# Designing a minibinder for a bacterial DUF721 domain-containing protein

The target is a bacterial DUF721 domain-containing protein, with the sequence: MKRTDPKSVNQIIDEYLSHEGLTTTVDEQRAAYLWPEVVGHVINRYTTRRYVDKGVLHVYISSAPLKQELSFCRERLTADINAAIGRPVLTGIVIH

The starting minibinder is: HDEDEDIEKLEKRLEAIKKIIEALLELMKKLREKLKGGKDDDPDKDEDKDDDDEDEKSRIKKIIKQLIFILENLQQNADWIKEDIKRSRKKRQS

This is the structural model for those sequences.
């Protein structure tokens, strides 16, 4: 007989990622992806490279004054990105 | 000494990223099949429902868009790791 599966799409994706052991990795990619949203388009224009390795978000900033300003905000930016993901994915940010 | 270990770590990261891309492409394929298969699993049509199937299809499409974006970022990271490996090899040879 017909059956509508009650699982939401989010539940299906979360189960797939958990079963494949990918949850942490996808969360790290979300953290790198969210950088422009957290810092805004102006600061993001100076971001030339970004990646996450072992829970640390690495960003490369082409403006020396901006590097200094962002370095004062590392803890707040880390918290903002984790809040946007909904889990404590990042332990820190390194600004290059 | 430690330079060989650094290249090996970069190569392991590259391989891990490639496996993640393959898994996300497979997930995306399953989501696209769910968009097509939803009609077959439920013989009821839109006229019989509160549009729950249309909301689910809209959710699936949004998730596929997010996966495409994540896949593009992963590919870019893989490309940067490949360049880092090439740089490390040149430093060792010079």
């Amino acid at each position: 007989m017909k059956r509508t599966d009650p699982k939401s799409v989010n539940q299906i994706i979360d189960e797939y990622l958990s079963h494949e052991g990918l949850t942490t990795t996808v969360d790290e990619q979300r953290a790198a992806y969210l950088w422009p949203e957290v810092v805004g388009h102006v600061i993001n224009r100076y971001t030339t490279r970004r990646y996450v390795d072992k829970g640390v978000l690495h960003v490369y900033i082409s403006s020396a004054p901006l590097k200094q300003e962002l370095s004062f905000c590392r803890e707040r930016l880390t918290a903002d990105i984790n809040a946007a993901i909904g889990r404590p994915v990042l332990t820190g940010i390194v600004i290059h | 000494h430690d330079e060989d270990e650094d290249i090996e770590k970069l190569e392991k990261r590259l391989e891990a990223i490639k496996k993640i891309i393959e898994a996300l492409l497979e997930l995306m394929k399953k989501l696209r099949e769910k968009l097509k298969g939803g009609k077959d699993d439920d013989p009821d049509k839109d006229e019989d429902k509160d549009d729950d199937d249309e909301d689910e299809k809209s959710r699936i499409k949004k998730i596929i868009k997010q996966l495409i974006f994540i896949l593009e970022n992963l590919q870019q990271n893989a490309d940067w790791i490949k360049e880092d490996i090439k740089r490390s090899r040149k430093k060792r040879q010079s």

All structures and binding effects here come from computation rather than measurement.

## E26R/K34R

Which direction does predicted binding move with E26R/K34R? Upward. The starting design cannot be placed reliably on the target, but this variant can. On the binder's first helix, R26 grazes target Y16 and E20, while R34 hydrogen-bonds to the backbone of target K7 and rests against V9 and I12. Reversing a negative charge near E20 may help, as may arginine's longer reach, though the two effects cannot be separated. This variant becomes the parent sequence.

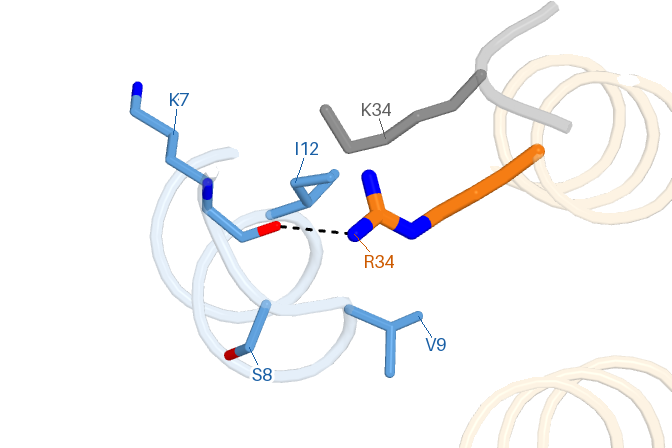
K34R beside target K7, S8, V9 and I12, with the old side chain gray, the new one orange and target residues blue. Only one of the repeated predictions is pictured each time, with dashes for its possible hydrogen bonds; the text goes by what most predictions agree on, which may be fewer bonds.

## A23S/F69G

Does the A23S/F69G variant show enhanced predicted affinity over the parent sequence? Yes, enhanced. Binder S23 keeps alanine's backbone hydrogen bond to target Y16. On the second helix, F69 lies against target A32, Y33 and R50, whereas G69 only brushes Y33. Yet binder I70 now meets target R30, so removing the ring may let the helix settle closer. Both substitutions carry forward.

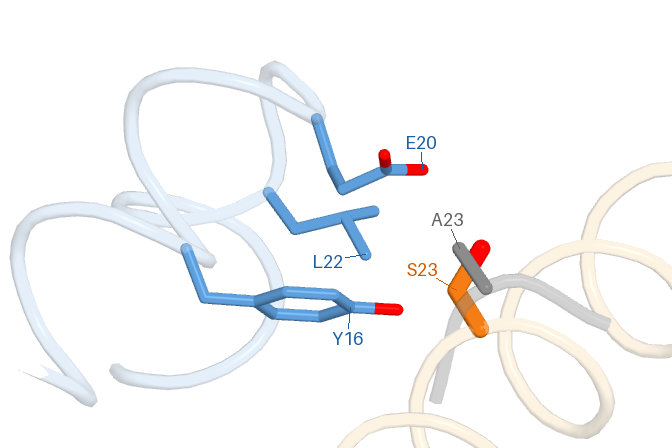
A23S near target Y16, E20 and L22.

## L27R/R34K

Can the L27R/R34K variant out-bind the parent sequence in the model? No, it falls far short, with no dependable placement. Binder L27 normally nestles against target I13 and Y16, a hydrophobic patch that probably tolerates a charge poorly. Restoring lysine at 34 also gives up the arginine lying along target V9 and I12.

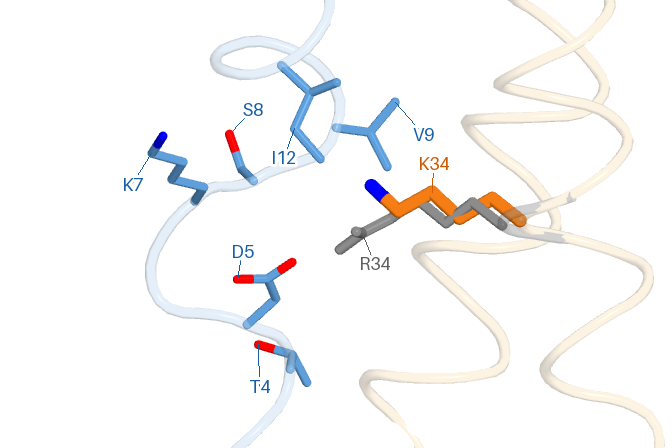
R34K, laid onto the earlier design's pose, near target K7, V9 and I12.

## R13I/N77W

Which way does modelled binding go with R13I/N77W? Sharply downward, and the binding mode becomes uncertain. In the parent sequence, binder R13 only skims target Y51, and N77 skims R50 and Y51. Tryptophan may be too bulky beside this target strand, but such light contacts do little to explain the loss.

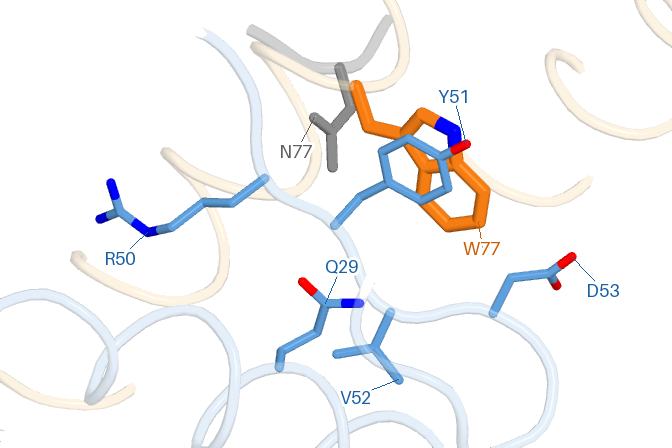
N77W near target Q29, R50 and Y51.

## R34E/L74K

Is predicted affinity enhanced in the R34E/L74K variant? No, it is greatly diminished, and no convincing complex forms. Glutamate replaces the long arginine against target V9 and I12, while lysine replaces the leucine against target Q29. Either the charge reversal or a new charge in a packing position could be responsible.

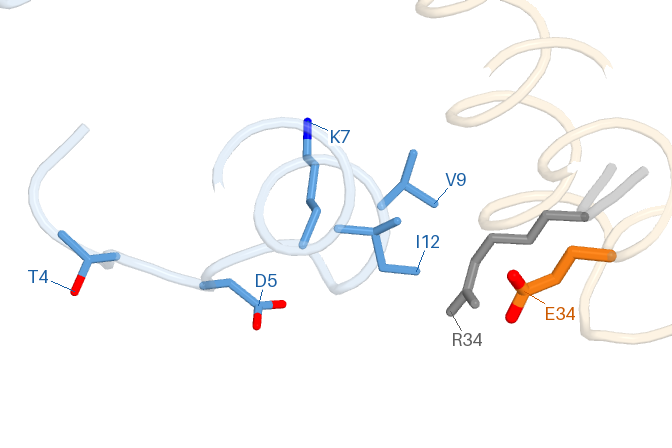
R34E near target D5, K7, V9 and I12.

## D52L/I70V

Is the D52L/I70V variant expected to out-bind the parent sequence? No, it falls well short. Binder position 52 sits in a loop and makes no lasting target contact in either form. I70, however, spans target Q29, R30 and Y33, while valine, one carbon smaller, only just reaches Y33.

Binder R34 also leaves target I12, and Q66 leaves Y33, although binder I63 and W80 pick up target V9 and R50. Position 70 seems to need isoleucine's full volume.

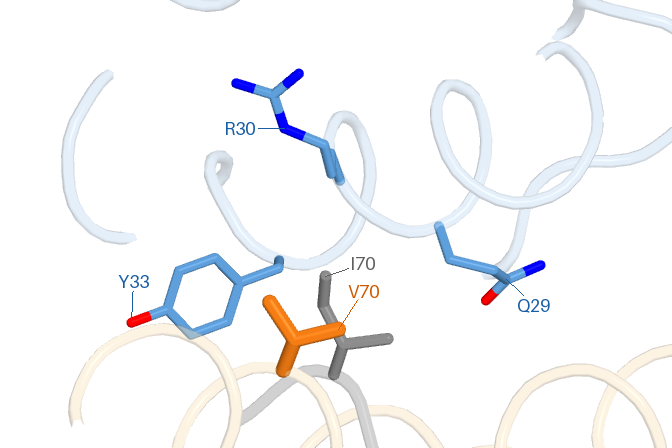
I70V beside target Q29, R30 and Y33.

## R34Y/Q66M

Where does computed binding move with R34Y/Q66M? Nowhere; it stays about flat. Binder Y34 loses arginine's hold on target V9 and I12. M66 gives up glutamine's hydrogen bond to target R30 but still lies against R30 and Y33. Either these losses matter little or one substitution offsets the other. The parent sequence stays.

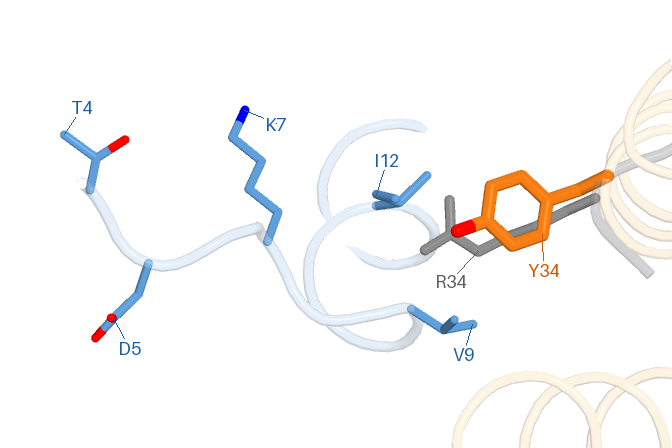
R34Y near target K7, V9 and I12.

## L24E/L27I

Does the L24E/L27I variant show enhanced affinity in the prediction? No, it is much diminished, with no trustworthy position on the target. Binder L24 just reaches target V26, a nonpolar neighbour ill suited to glutamate. Isoleucine at 27 remains hydrophobic, but branches nearer the backbone and may fit target I13 and Y16 less well than leucine.

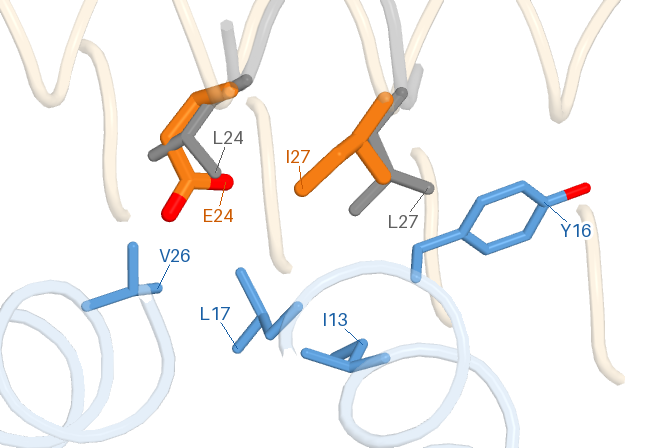
L27I and L24E near target I13, Y16, L17 and V26.

## K30R/N77F

Can the K30R/N77F variant beat the parent sequence's predicted binding? No, it falls short. Binder K30 lies along target Y16, which arginine only grazes. F77 sits more firmly against target Y51 than asparagine does, and binder I20 and W80 gain target L22 and R50.

However, binder R26 loses the salt bridge it has in the parent sequence with target E20, and R34 slips off target I12. The added packing apparently cannot repay these losses.

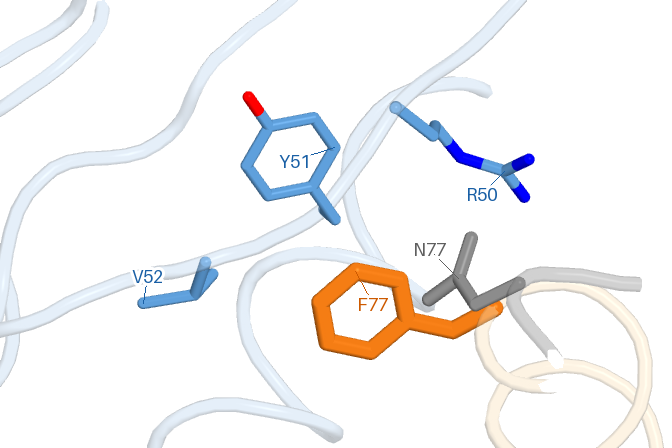
N77F beside target R50, Y51 and V52.

## L31I/N73Q

Which direction does predicted binding take with L31I/N73Q? Steeply downward. Binder I31 keeps leucine's contact with target I13. Where N73 lightly touches target Q29, A32 and R50, Q73 presses against R50 and hydrogen-bonds to it, including its backbone.

Meanwhile the salt bridge from binder R26 to target E20 disappears, as does the contact from binder Q66 to target Y33. A better local contact may come at the cost of the overall fit.

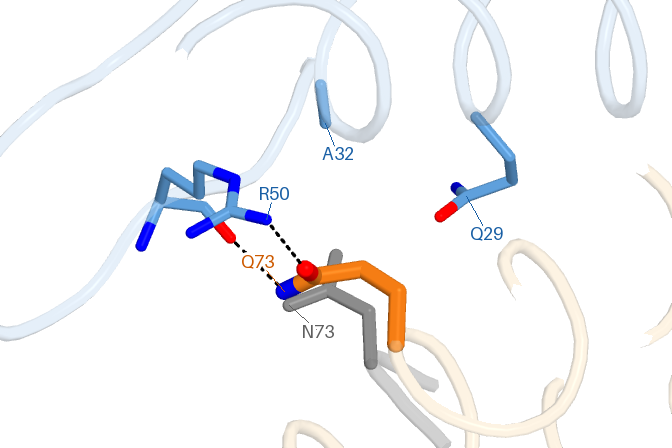
N73Q near target Q29, A32 and R50.

## S23I/N73E

Does the model give the S23I/N73E variant enhanced affinity? No, greatly diminished, and it cannot place the binder with confidence. Binder position 23 is close enough for a backbone hydrogen bond to target Y16, so isoleucine may crowd a spot that accepts alanine or serine. E73 could in principle pair with target R50, but that prospect does not rescue the variant.

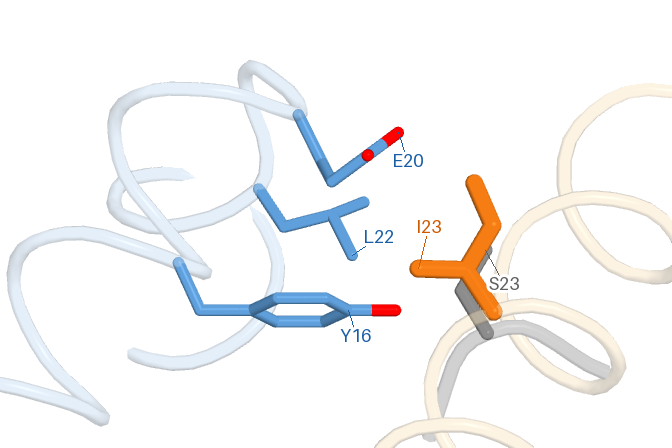
S23I near target Y16, E20 and L22.

## L24W/L31I

Could the L24W/L31I variant out-bind the parent sequence, as computed? No, it falls far short and finds no reliable binding mode. Tryptophan may overfill the space where binder L24 approaches target V26. L31I, beside target I13, now appears in a second poor variant, so it too is suspect, though it is never tested alone.

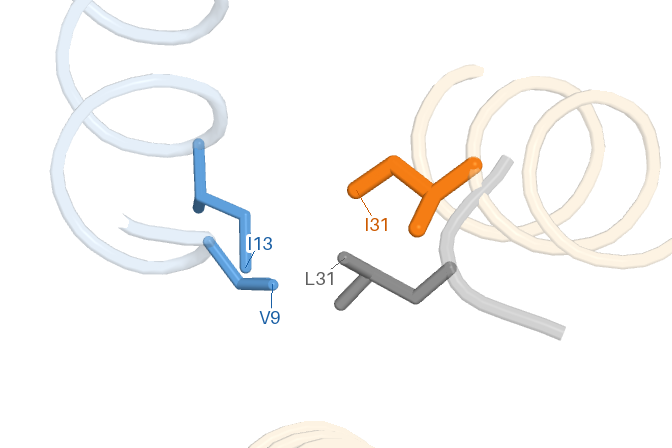
L31I near target V9 and I13.

## K49E/N77F

Which way does K49E/N77F push predicted binding? Far downward. Binder position 49, in the loop, has no persistent target contact with either charge. F77 again leans on target Y51, while binder Q66 loses target Y33. These contacts explain little of so large a drop, but every variant with an aromatic at 77 has fared worse.

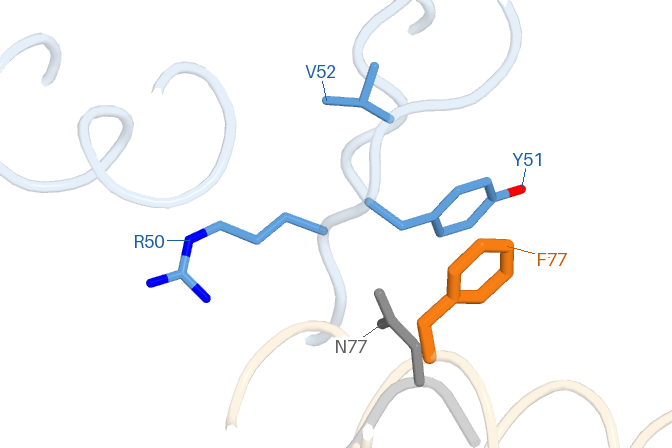
N77F alongside target R50, Y51 and V52.

## Q66M/W80F

Does the Q66M/W80F variant have enhanced modelled affinity? Yes, enhanced. Binder M66 again forgoes the hydrogen bond to target R30 while staying against R30 and Y33, and F80 keeps tryptophan's contact with target R49.

Flexible, nonpolar methionine may suit the tyrosine ring and the arginine's carbon chain, and a smaller ring may sit more easily at 80. Since Q66M only tied when paired with R34Y, the credit remains open. This is the new parent sequence.

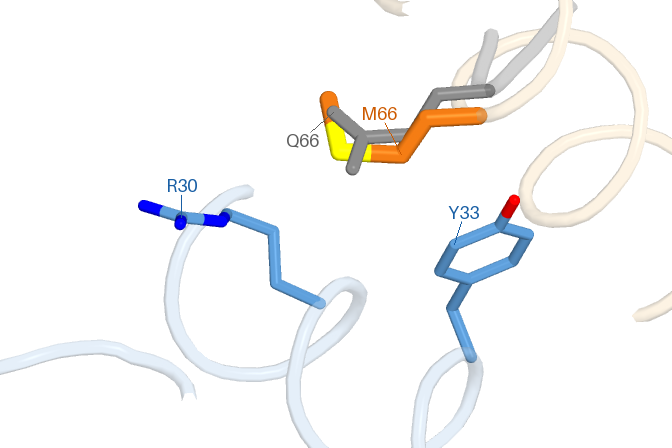
Q66M beside target R30 and Y33.

## K30I/L67F

Can the K30I/L67F variant out-bind the parent sequence in the prediction? Yes, it can. Binder I30 keeps lysine's contact with target Y16, now without a charge. L67 has no consistent partner, but the larger F67 reaches target V26.

Binder S23 adds a hydrogen bond to target Y16, and binder I63 meets target V9 as E56 leaves it. Fuller hydrophobic coverage is a plausible reason for the gain. Both substitutions are kept.

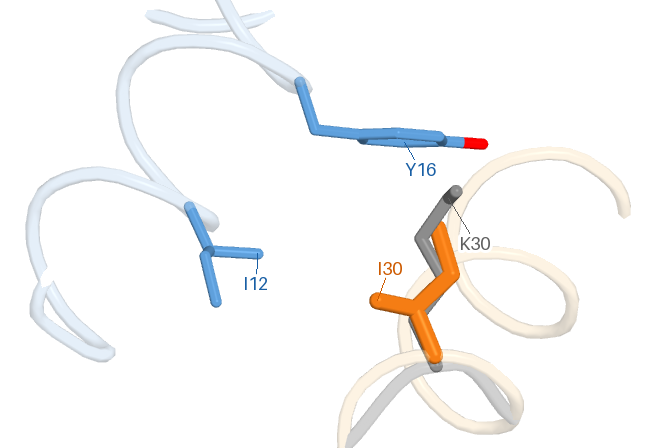
K30I near target I12 and Y16.

## D53N/I70R

Which direction does expected binding move with D53N/I70R? Sharply downward, leaving no credible placement. Binder D53 is a loop residue with no steady partner on the target, whereas I70 fits against target Q29 and R30. Arginine at 70 would put one positive charge beside another, making it the likelier cause.

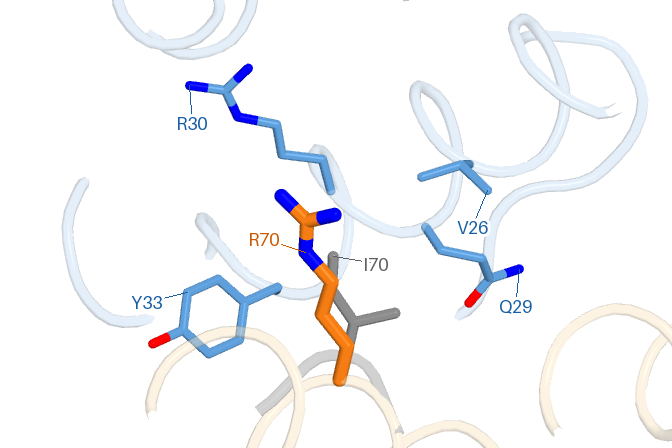
I70R near target V26, Q29, R30 and Y33.

## What the target wants from a binder

The best design combines A23S/E26R/K30I/K34R/Q66M/L67F/F69G/W80F. It is predicted to bind far better than the start, through a confidently modelled interface.

Its sequence is: HDEDEDIEKLEKRLEAIKKIIESLLRLMKILRERLKGGKDDDPDKDEDKDDDDEDEKSRIKKIIKMFIGILENLQQNADFIKEDIKRSRKKRQS

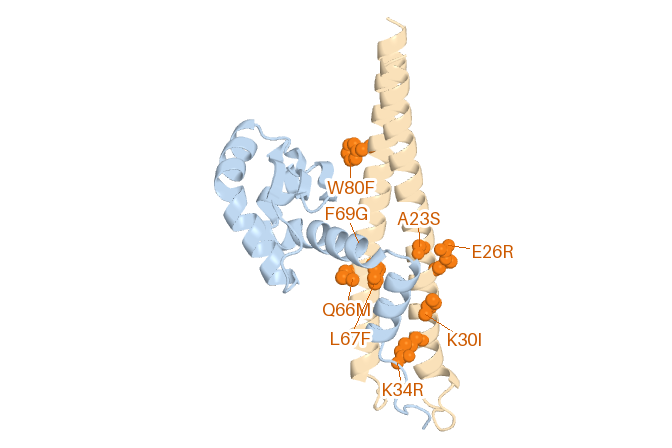
The final complex, with the target pale blue, the binder pale orange and the side chains that differ from the start as orange spheres.

The predictions favor two binder helices that cover the target's helical surface with hydrophobic side chains. On the first, L27, I30 and L31 cover target I13 and Y16. On the second, I63 meets target V9 and I13, F67 meets V26, and M66, I70 and L74 cover Q29, R30 and Y33, with a small residue at neighbouring position 69.

Around this core, they favor well-placed polar groups. Binder S23 hydrogen-bonds to target Y16 and E20, R26 pairs with E20, and R34 reaches the K7 backbone. At the target's strand, binder N73 and N77 bond to the R50 backbone, while F80 rests on R49 and D84 forms a salt bridge with it.

Because substitutions come in pairs, the warnings are inferences. The predictions disfavor charges at binder positions 24, 27, 70 and 74, extra bulk at 23, 24, 73 and 77, a smaller side chain at 70, and isoleucine in place of leucine at 27 or 31. A new contact appears worthwhile only when the rest of the interface stays seated.